# Designing a nanobody against a Tenacibaculum S1 domain protein

The target is an S1 RNA-binding domain-containing protein from Tenacibaculum.

Target sequence, possibly one domain of the protein: MTNKRTIANWEKLKLEIQIGDILYGEVFKVEPYGVYVDINKDFYGIVLAPYIGKRNISLDEFPKLGEKLKVMVIHFSEFNGEFTYVSLSMKKDDIH

Starting nanobody, numbered sequentially along the chain: QVQLVESGGGLVQAGGSLRLSCAASGLSSSIVFVGWFRQAPGKEREFVAAINGGGDTVYADSVKGRFTISRDNSKNTQYLQMNSLKPEDTAVYYCAAIRILPGGYPSAEYYWGQGTQVTVSS

Backbone model:
Amino acid sequence: MTNKRTIANWEKLKLEIQIGDILYGEVFKVEPYGVYVDINKDFYGIVLAPYIGKRNISLDEFPKLGEKLKVMVIHFSEFNGEFTYVSLSMKKDDIH
Amino acid sequence: QVQLVESGGGLVQAGGSLRLSCAASGLSSSIVFVGWFRQAPGKEREFVAAINGGGDTVYADSVKGRFTISRDNSKNTQYLQMNSLKPEDTAVYYCAAIRILPGGYPSAEYYWGQGTQVTVSS
Repeated sequence: MTNKRTIANWEKLKLEIQIGDILYGEVFKVEPYGVYVDINKDFYGIVLAPYIGKRNISLDEFPKLGEKLKVMVIHFSEFNGEFTYVSLSMKKDDIH
Repeated sequence: QVQLVESGGGLVQAGGSLRLSCAASGLSSSIVFVGWFRQAPGKEREFVAAINGGGDTVYADSVKGRFTISRDNSKNTQYLQMNSLKPEDTAVYYCAAIRILPGGYPSAEYYWGQGTQVTVSS
């Protein structure tokens, strides 16, 4: 069994998709800070709450579990050289 | 070490106001939000409000319009202004900091304060 979530594969992902790319994904986890999105890659994305649509948002306005989203890649999130998630936006101006 | 210390809880009549404070230390750039959760007796801990370093906010539906979260970055302190309080707001309020786990695991680590009691009497 091969763990595909490695630093080498993270760097390969950055060659496959770029900031500004439009992806389609499915919400697989909903949290107060945002939604986790399966982007059909070895790594998941997160639409943090500010990138759902507006800066002041309530939980009822979040995408639901299983919802399919059009998203834009905005950042490859890293901390101390460790990868975390692909940061995504579903704001209308970003996914236009 | 992330440390969170709440203050400002107390007893208040319905319709009244309170302001909670949370002093934070040890926060890192991997913290995506700081905010408040609450837990009433016999209930699960529930989200109340959160704010990030850029001032973006999220509220639970039950408190939106009545509660306002804010942050003073110079003091590493966040505030929850609670207006139009109702008896159902009675709970222990916990300050929280939320960090997304590295390594591609789809989970977060929560850091909690010890809590401050808010009691709203009718």

All structures and effects on binding here are computed estimates, untested by experiment.

## The CDR1 and CDR2 contacts

What happens with Phe33Val/Asp56Leu? In the starting design, our baseline, Phe33 of CDR1 rests against target Tyr33 and Pro50. Asp56 of CDR2 lies against target Pro50 and forms a salt bridge with target Arg55.

Result: The variant is far less likely to bind, by the model, and has no reliable pose. Losing an aromatic ring and a charge pair together may be too costly, but their effects cannot be separated.

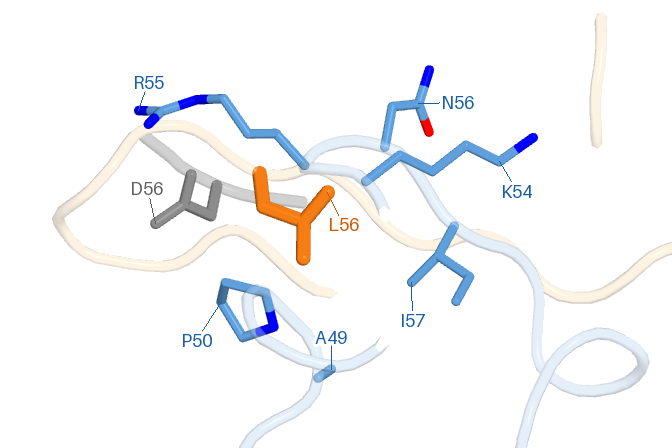
Asp56Leu overlaid on the baseline pose near target Pro50 and Arg55, with the old side chain gray, the new one orange and target residues blue. Dashes in these pictures mark polar contacts in a single prediction; the text goes by what most predictions agree on, which may be fewer bonds.

How does Ser29Thr/Gly104Ser compare? Binder Ser29 touches target Phe79, while Gly104 in CDR3 only grazes target Arg5, Tyr44, Phe83 and Thr84.

Result: The score is about level, so the baseline stays. Thr29 finds no consistent partner, while the backbones of binder residues 103 and 104 hydrogen-bond to target Arg5. These small gains and losses may cancel.

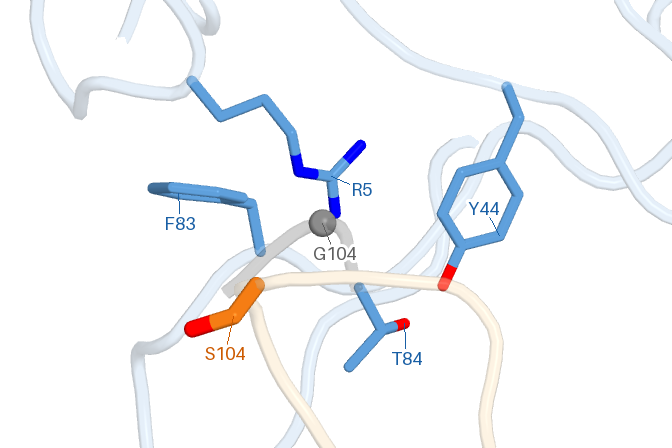
Gly104Ser among target Arg5, Tyr44, Phe83 and Thr84.

## CDR3 and the neighbouring loops

What does Gly103Arg do? The binder's glycine has no side chain to offer and meets target Phe83 through a backbone-to-backbone hydrogen bond.

Result: The modelled interaction gets stronger, and this variant becomes the baseline. Arg103 keeps the bond and lays its side chain against target Phe83. Nearby, the backbones of binder Gly104 and Ser107 gain hydrogen bonds to target Thr84 and Tyr36, respectively. The long side chain probably adds contact surface while helping the loop settle.

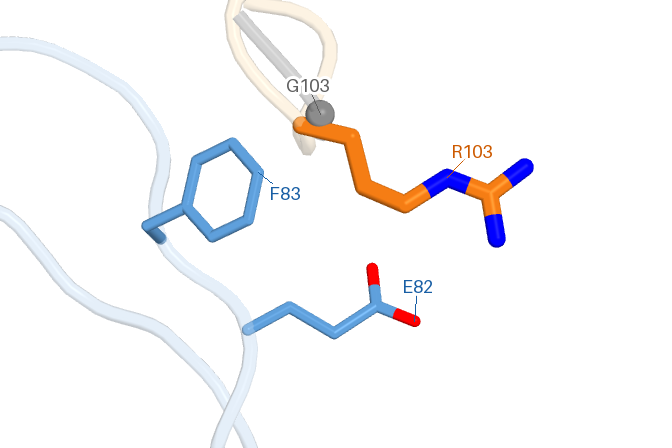
Gly103Arg beside target Glu82 and Phe83.

What about Asp56Gln/Ala108Gly? Binder Asp56 contacts target Pro50 and pairs with target Arg55, and Ala108 in CDR3 sits against target Tyr33.

Result: This is a much poorer predicted binder, which the model cannot place with confidence. Glutamine is longer than aspartate and uncharged, while glycine lacks alanine's methyl group. Either change could contribute.

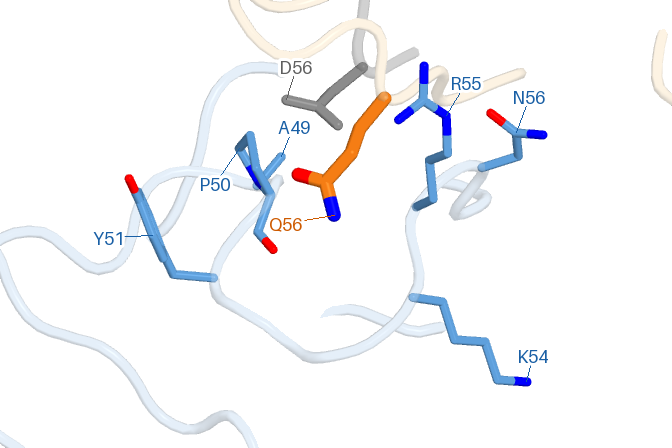
Asp56Gln overlaid on the baseline pose near target Pro50, Lys54 and Arg55.

What follows from Ser107Met? This CDR3 serine hydrogen-bonds through its backbone to target Tyr36.

Result: The variant is inferior by the score. Met107 only brushes target Tyr36. Binder Tyr110 gains a hydrogen bond to target Glu31, but in CDR2, Asp56 loses its salt bridge and Thr57 its backbone pairing with target Arg55 and Ile57. The larger side chain may shift how the whole nanobody sits.

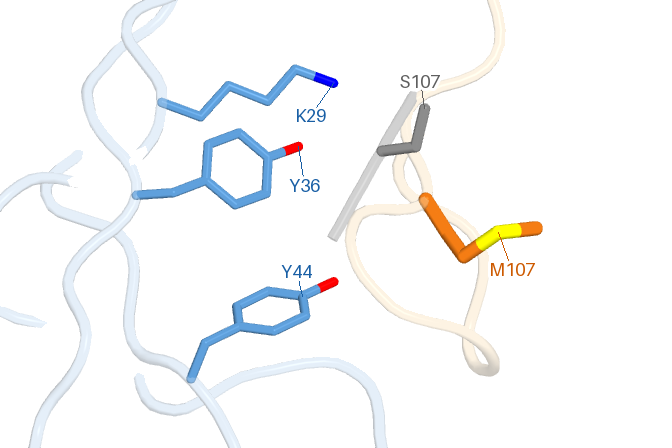
Ser107Met near target Lys29, Tyr36 and Tyr44.

What does Ala108Gly do alone? The methyl group of binder Ala108 lies against the ring of target Tyr33.

Result: The modelled interaction weakens. Gly108 forms a backbone hydrogen bond to target Tyr33, but binder Pro102 leaves target Glu82 and binder Gly104 loses its bond to target Thr84. Glycine plausibly loosens the loop. The drop is smaller than with Asp56Gln/Ala108Gly, suggesting that Gln56 adds a cost in that pair.

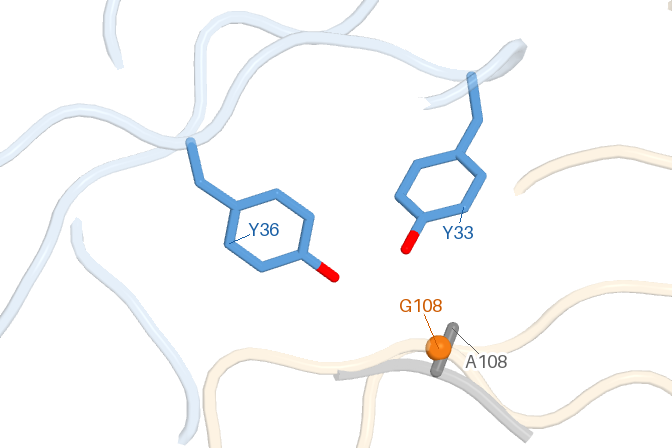
Ala108Gly beside target Tyr33 and Tyr36.

## Around target Tyr33, Tyr36 and Pro50

How does Ser28Thr/Asn52Phe fare? Ser28 in CDR1 makes only glancing contact with target Phe79, as does Asn52 in CDR2 with target Pro50.

Result: The variant is about as likely to bind, by the model, and is not kept. Thr28 settles against target Phe79, and Phe52 against target Tyr33, Ala49 and Pro50. However, binder Thr57 and Gly104 lose their backbone bonds to target Arg55 and Thr84, respectively, which may offset the new packing.

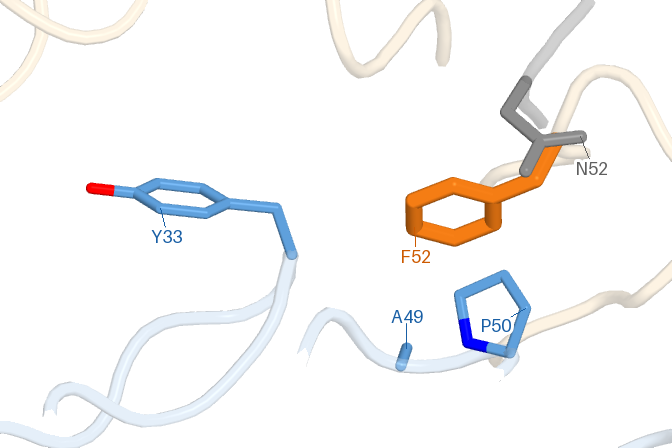
Asn52Phe near target Tyr33, Ala49 and Pro50.

What comes of Gly104Thr/Ser107Ala? The backbone of binder Gly104 bonds to target Arg5 and Thr84, and that of Ser107 to target Tyr36.

Result: The pair gives a poorer predicted binder. Thr104 keeps the bond to target Arg5 and leans against it, but the bonds to target Thr84 and Tyr36 disappear, as does that between binder Arg103 and target Phe83. Branched threonine may distort the turn, or serine may help shape it.

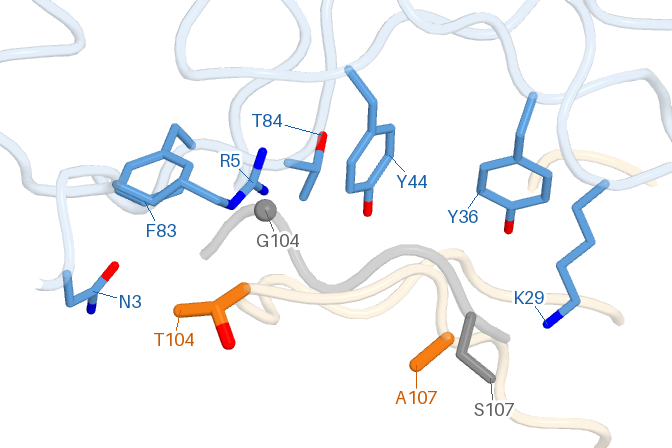
Gly104Thr/Ser107Ala with target Arg5, Tyr36, Tyr44, Phe83 and Thr84.

What is the effect of Tyr110His? This CDR3 tyrosine lightly touches target Glu31, Pro32 and Tyr33.

Result: Binding is less likely, by the model. His110 has no lasting contact with the target, and binder Thr57, Gly104 and Ser107 each lose backbone bonding to it. Despite its light contact, the tyrosine may support the shape of the loop.

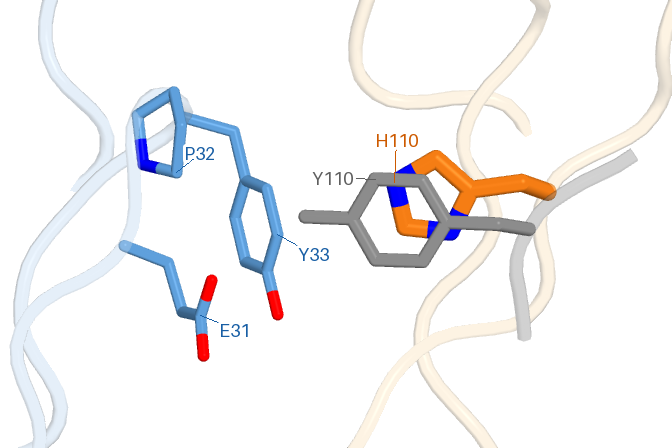
Tyr110His near target Glu31, Pro32 and Tyr33.

And Leu101Trp/Tyr110Arg? Binder Leu101 skims target Tyr44 and Thr84, while Tyr110 lies at the edge of target Glu31, Pro32 and Tyr33.

Result: The modelled interaction gets much weaker. Arg110 forms a salt bridge with target Glu31, but Trp101 only grazes target Thr84. Binder Val58 loses its packing with target Ile57, and Arg103 with target Phe83. Whichever substitution is responsible, a new charge pair does not guarantee a better design.

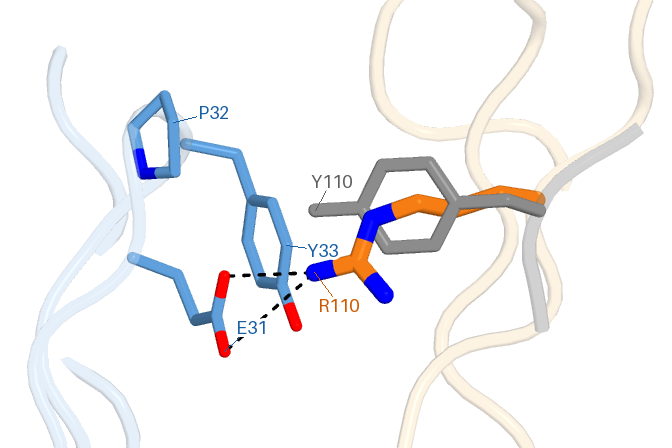
Tyr110Arg near target Glu31, Pro32 and Tyr33.

## The backbone pairings and their surroundings

Where does Ser30Asn/Tyr59Trp lead? Ser30 in CDR1 touches target Phe79. Tyr59 in CDR2 pairs its backbone with target Ile57 and Leu59.

Result: The variant is superior by the score, and both substitutions enter the baseline. Asn30 still touches target Phe79. Trp59 keeps the backbone pairing and adds contact with target Ser58. Its broader ring may reinforce that pairing, though neither substitution is tested alone.

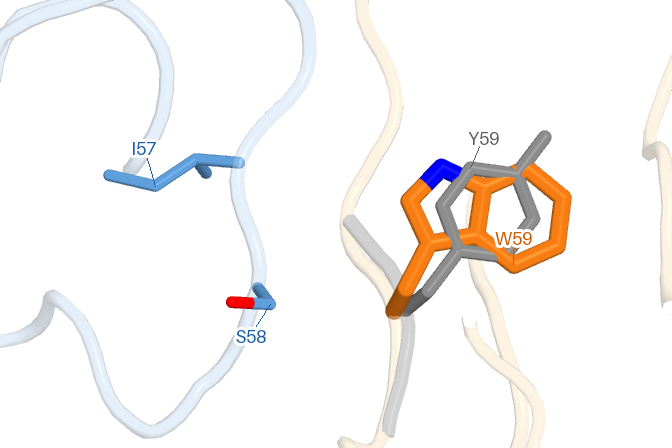
Tyr59Trp alongside target Ile57 and Ser58.

What happens with Ser29Lys/Arg103Lys? Binder Ser29 now just brushes target Phe79. Arg103 bonds to and rests on target Phe83, and in this baseline also forms a salt bridge with target Glu82.

Result: Predicted binding hardly changes, and the baseline stands. Lys29 remains peripheral. Lys103 contacts target Glu82 and Phe83 and keeps the backbone bond, without the salt bridge. A long side chain here may matter more than the charge pair itself.

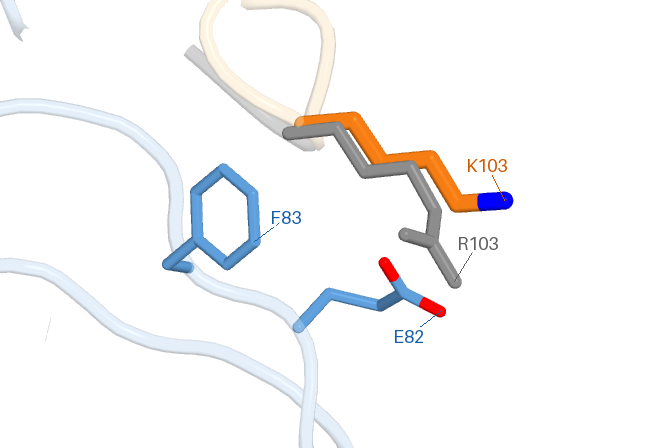
Arg103Lys beside target Glu82 and Phe83.

How does Tyr105Arg compare? This CDR3 tyrosine reaches target Tyr44 through a backbone hydrogen bond.

Result: The variant is neither superior nor inferior by the score, and is set aside. Arg105 only skims target Tyr44, without the bond, suggesting that this position contributes little.

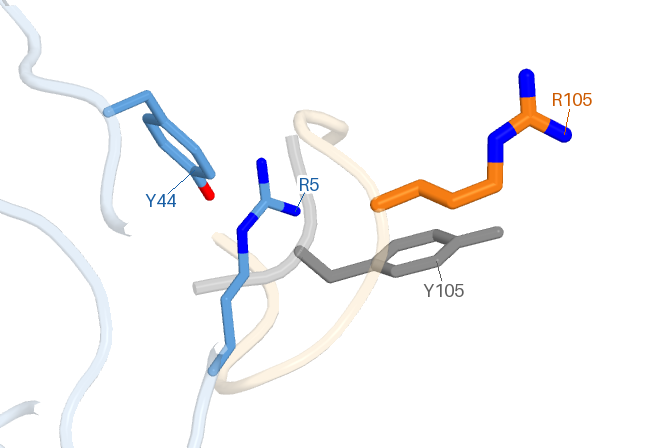
Tyr105Arg near target Arg5 and Tyr44.

What does Asn52Phe do by itself on this baseline? The binder's asparagine is still only in slight contact with target Pro50.

Result: It makes a better predicted binder and is carried forward. Phe52 covers target Ala49 and Pro50, while binder Phe33 moves from those residues to target Pro32 and binder Val32 meets target Leu48. The two rings seem to share out a nonpolar surface. The earlier tie involved both Ser28Thr and a different baseline, and either could explain the contrast.

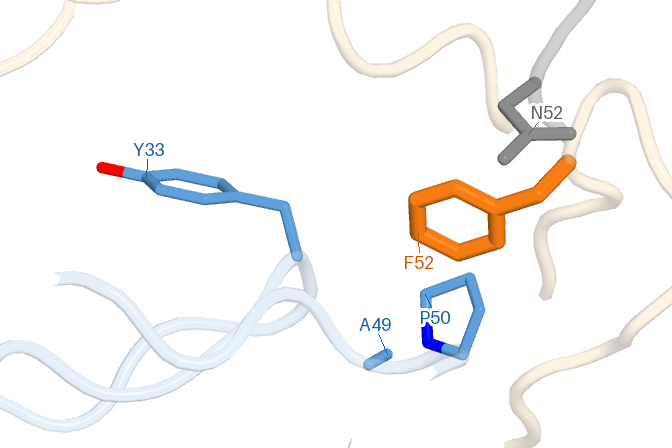
Asn52Phe with target Tyr33, Ala49 and Pro50.

What about Gly55Ala? This CDR2 glycine sits just within reach of target Arg55.

Result: The modelled interaction is essentially unchanged, so glycine stays. Ala55 is just as marginal a contact for target Arg55, and its methyl group apparently finds nothing to fill.

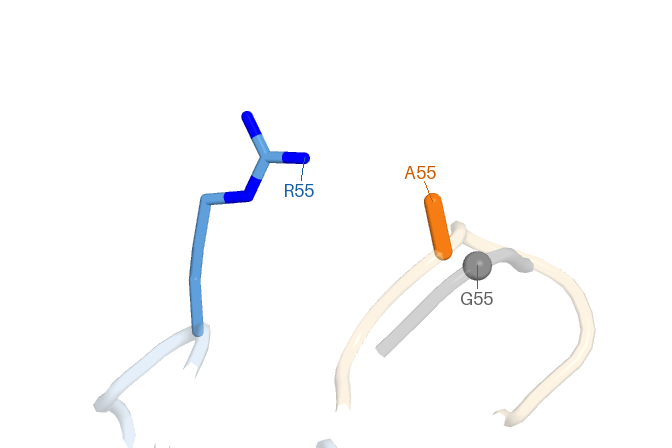
Gly55Ala next to target Arg55.

## The nonpolar contacts of CDR3 and CDR1

What follows from Ile100Gln/Pro106Phe? Binder Ile100 nestles among target Tyr33, Ile46 and Tyr85. Pro106 lies against target Phe28, Tyr36 and Tyr44, with a backbone bond to target Lys29.

Result: The variant is far inferior by the score. Gln100 contacts target Phe79 instead, and Phe106 merely grazes target Tyr33, Tyr36 and Tyr44. A polar amide probably suits the first pocket poorly, and phenylalanine lacks proline's compact, rigid shape. The cost cannot be divided between them.

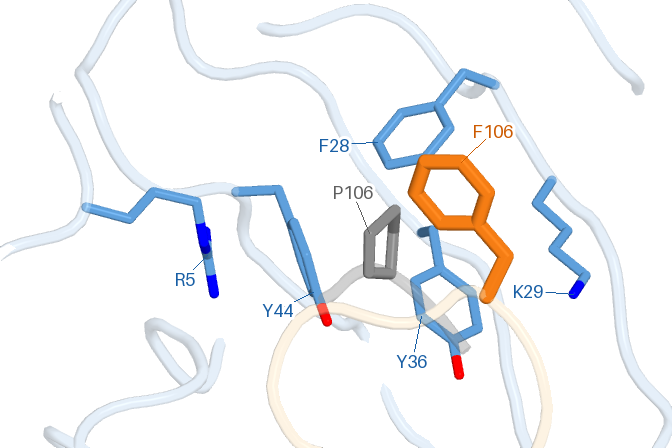
Pro106Phe among target Phe28, Lys29, Tyr36 and Tyr44.

How does Phe33Met/Asp56Asn fare? Binder Phe33 now rests on target Pro32 and Tyr33. Asp56 touches target Pro50 and Arg55, forming a salt bridge with the latter.

Result: The variant is more likely to bind, by the model, and becomes the baseline. Met33 keeps the phenylalanine's contacts, and binder Val32 gains contact with target Tyr33. Binder Asn56 stays against target Pro50 without the salt bridge, so that charge pair is dispensable here.

Flexible methionine may fit well beside Phe52, and asparagine preserves aspartate's size and shape, as leucine and glutamine do less closely. Both explanations are tentative, since neither substitution is isolated.

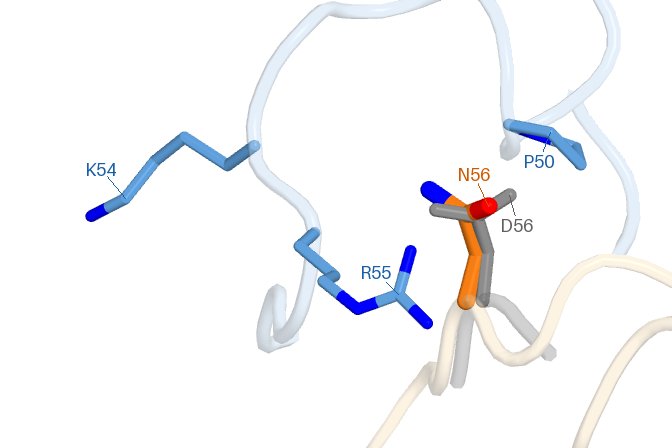
Asp56Asn near target Pro50, Lys54 and Arg55.

## What the target wants

The last variant is the best overall, carrying Ser30Asn/Phe33Met/Asn52Phe/Asp56Asn/Tyr59Trp/Gly103Arg. It is a far better predicted binder than the starting nanobody, and its interface is modelled with confidence.

Final sequence: QVQLVESGGGLVQAGGSLRLSCAASGLSSNIVMVGWFRQAPGKEREFVAAIFGGGNTVWADSVKGRFTISRDNSKNTQYLQMNSLKPEDTAVYYCAAIRILPRGYPSAEYYWGQGTQVTVSS

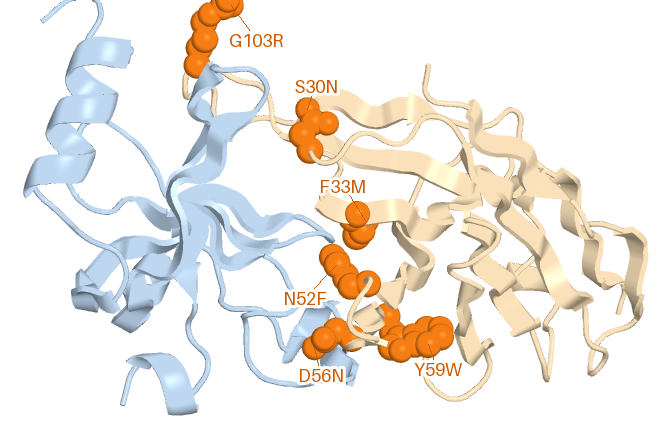
The final complex, with the target pale blue, the binder pale orange and the side chains that differ from the start as orange spheres.

The predictions favor nonpolar cover for the surface around target Pro32, Tyr33, Leu48, Ala49 and Pro50, supplied by binder Val32, Met33, Phe52, Ile98 and Ala108. They also favor keeping hydrophobic Ile100 against target Tyr33, Ile46 and Tyr85, and compact Pro106 against target Phe28, Tyr36 and Tyr44.

Backbone pairing anchors both main loops in the models. In CDR2, binder Thr57 and Trp59 run along the target from Arg55 to Leu59, with a large aromatic side chain at binder position 59 and a short polar one, charged or not, at 56. In CDR3, position 103 bonds to target Phe83 and does best with a long side chain such as arginine or lysine. Binder positions 29, 55 and 105 appear tolerant of the changes tried.

The predictions argue against methionine at binder position 107, glycine at 108 and replacing Tyr110, even to gain a salt bridge. Leucine or glutamine at 56, tryptophan at 101, threonine at 104 and alanine at 107 are also suspect, though tested only in pairs. Overall, they favor added packing that leaves the backbone hydrogen bonds in place.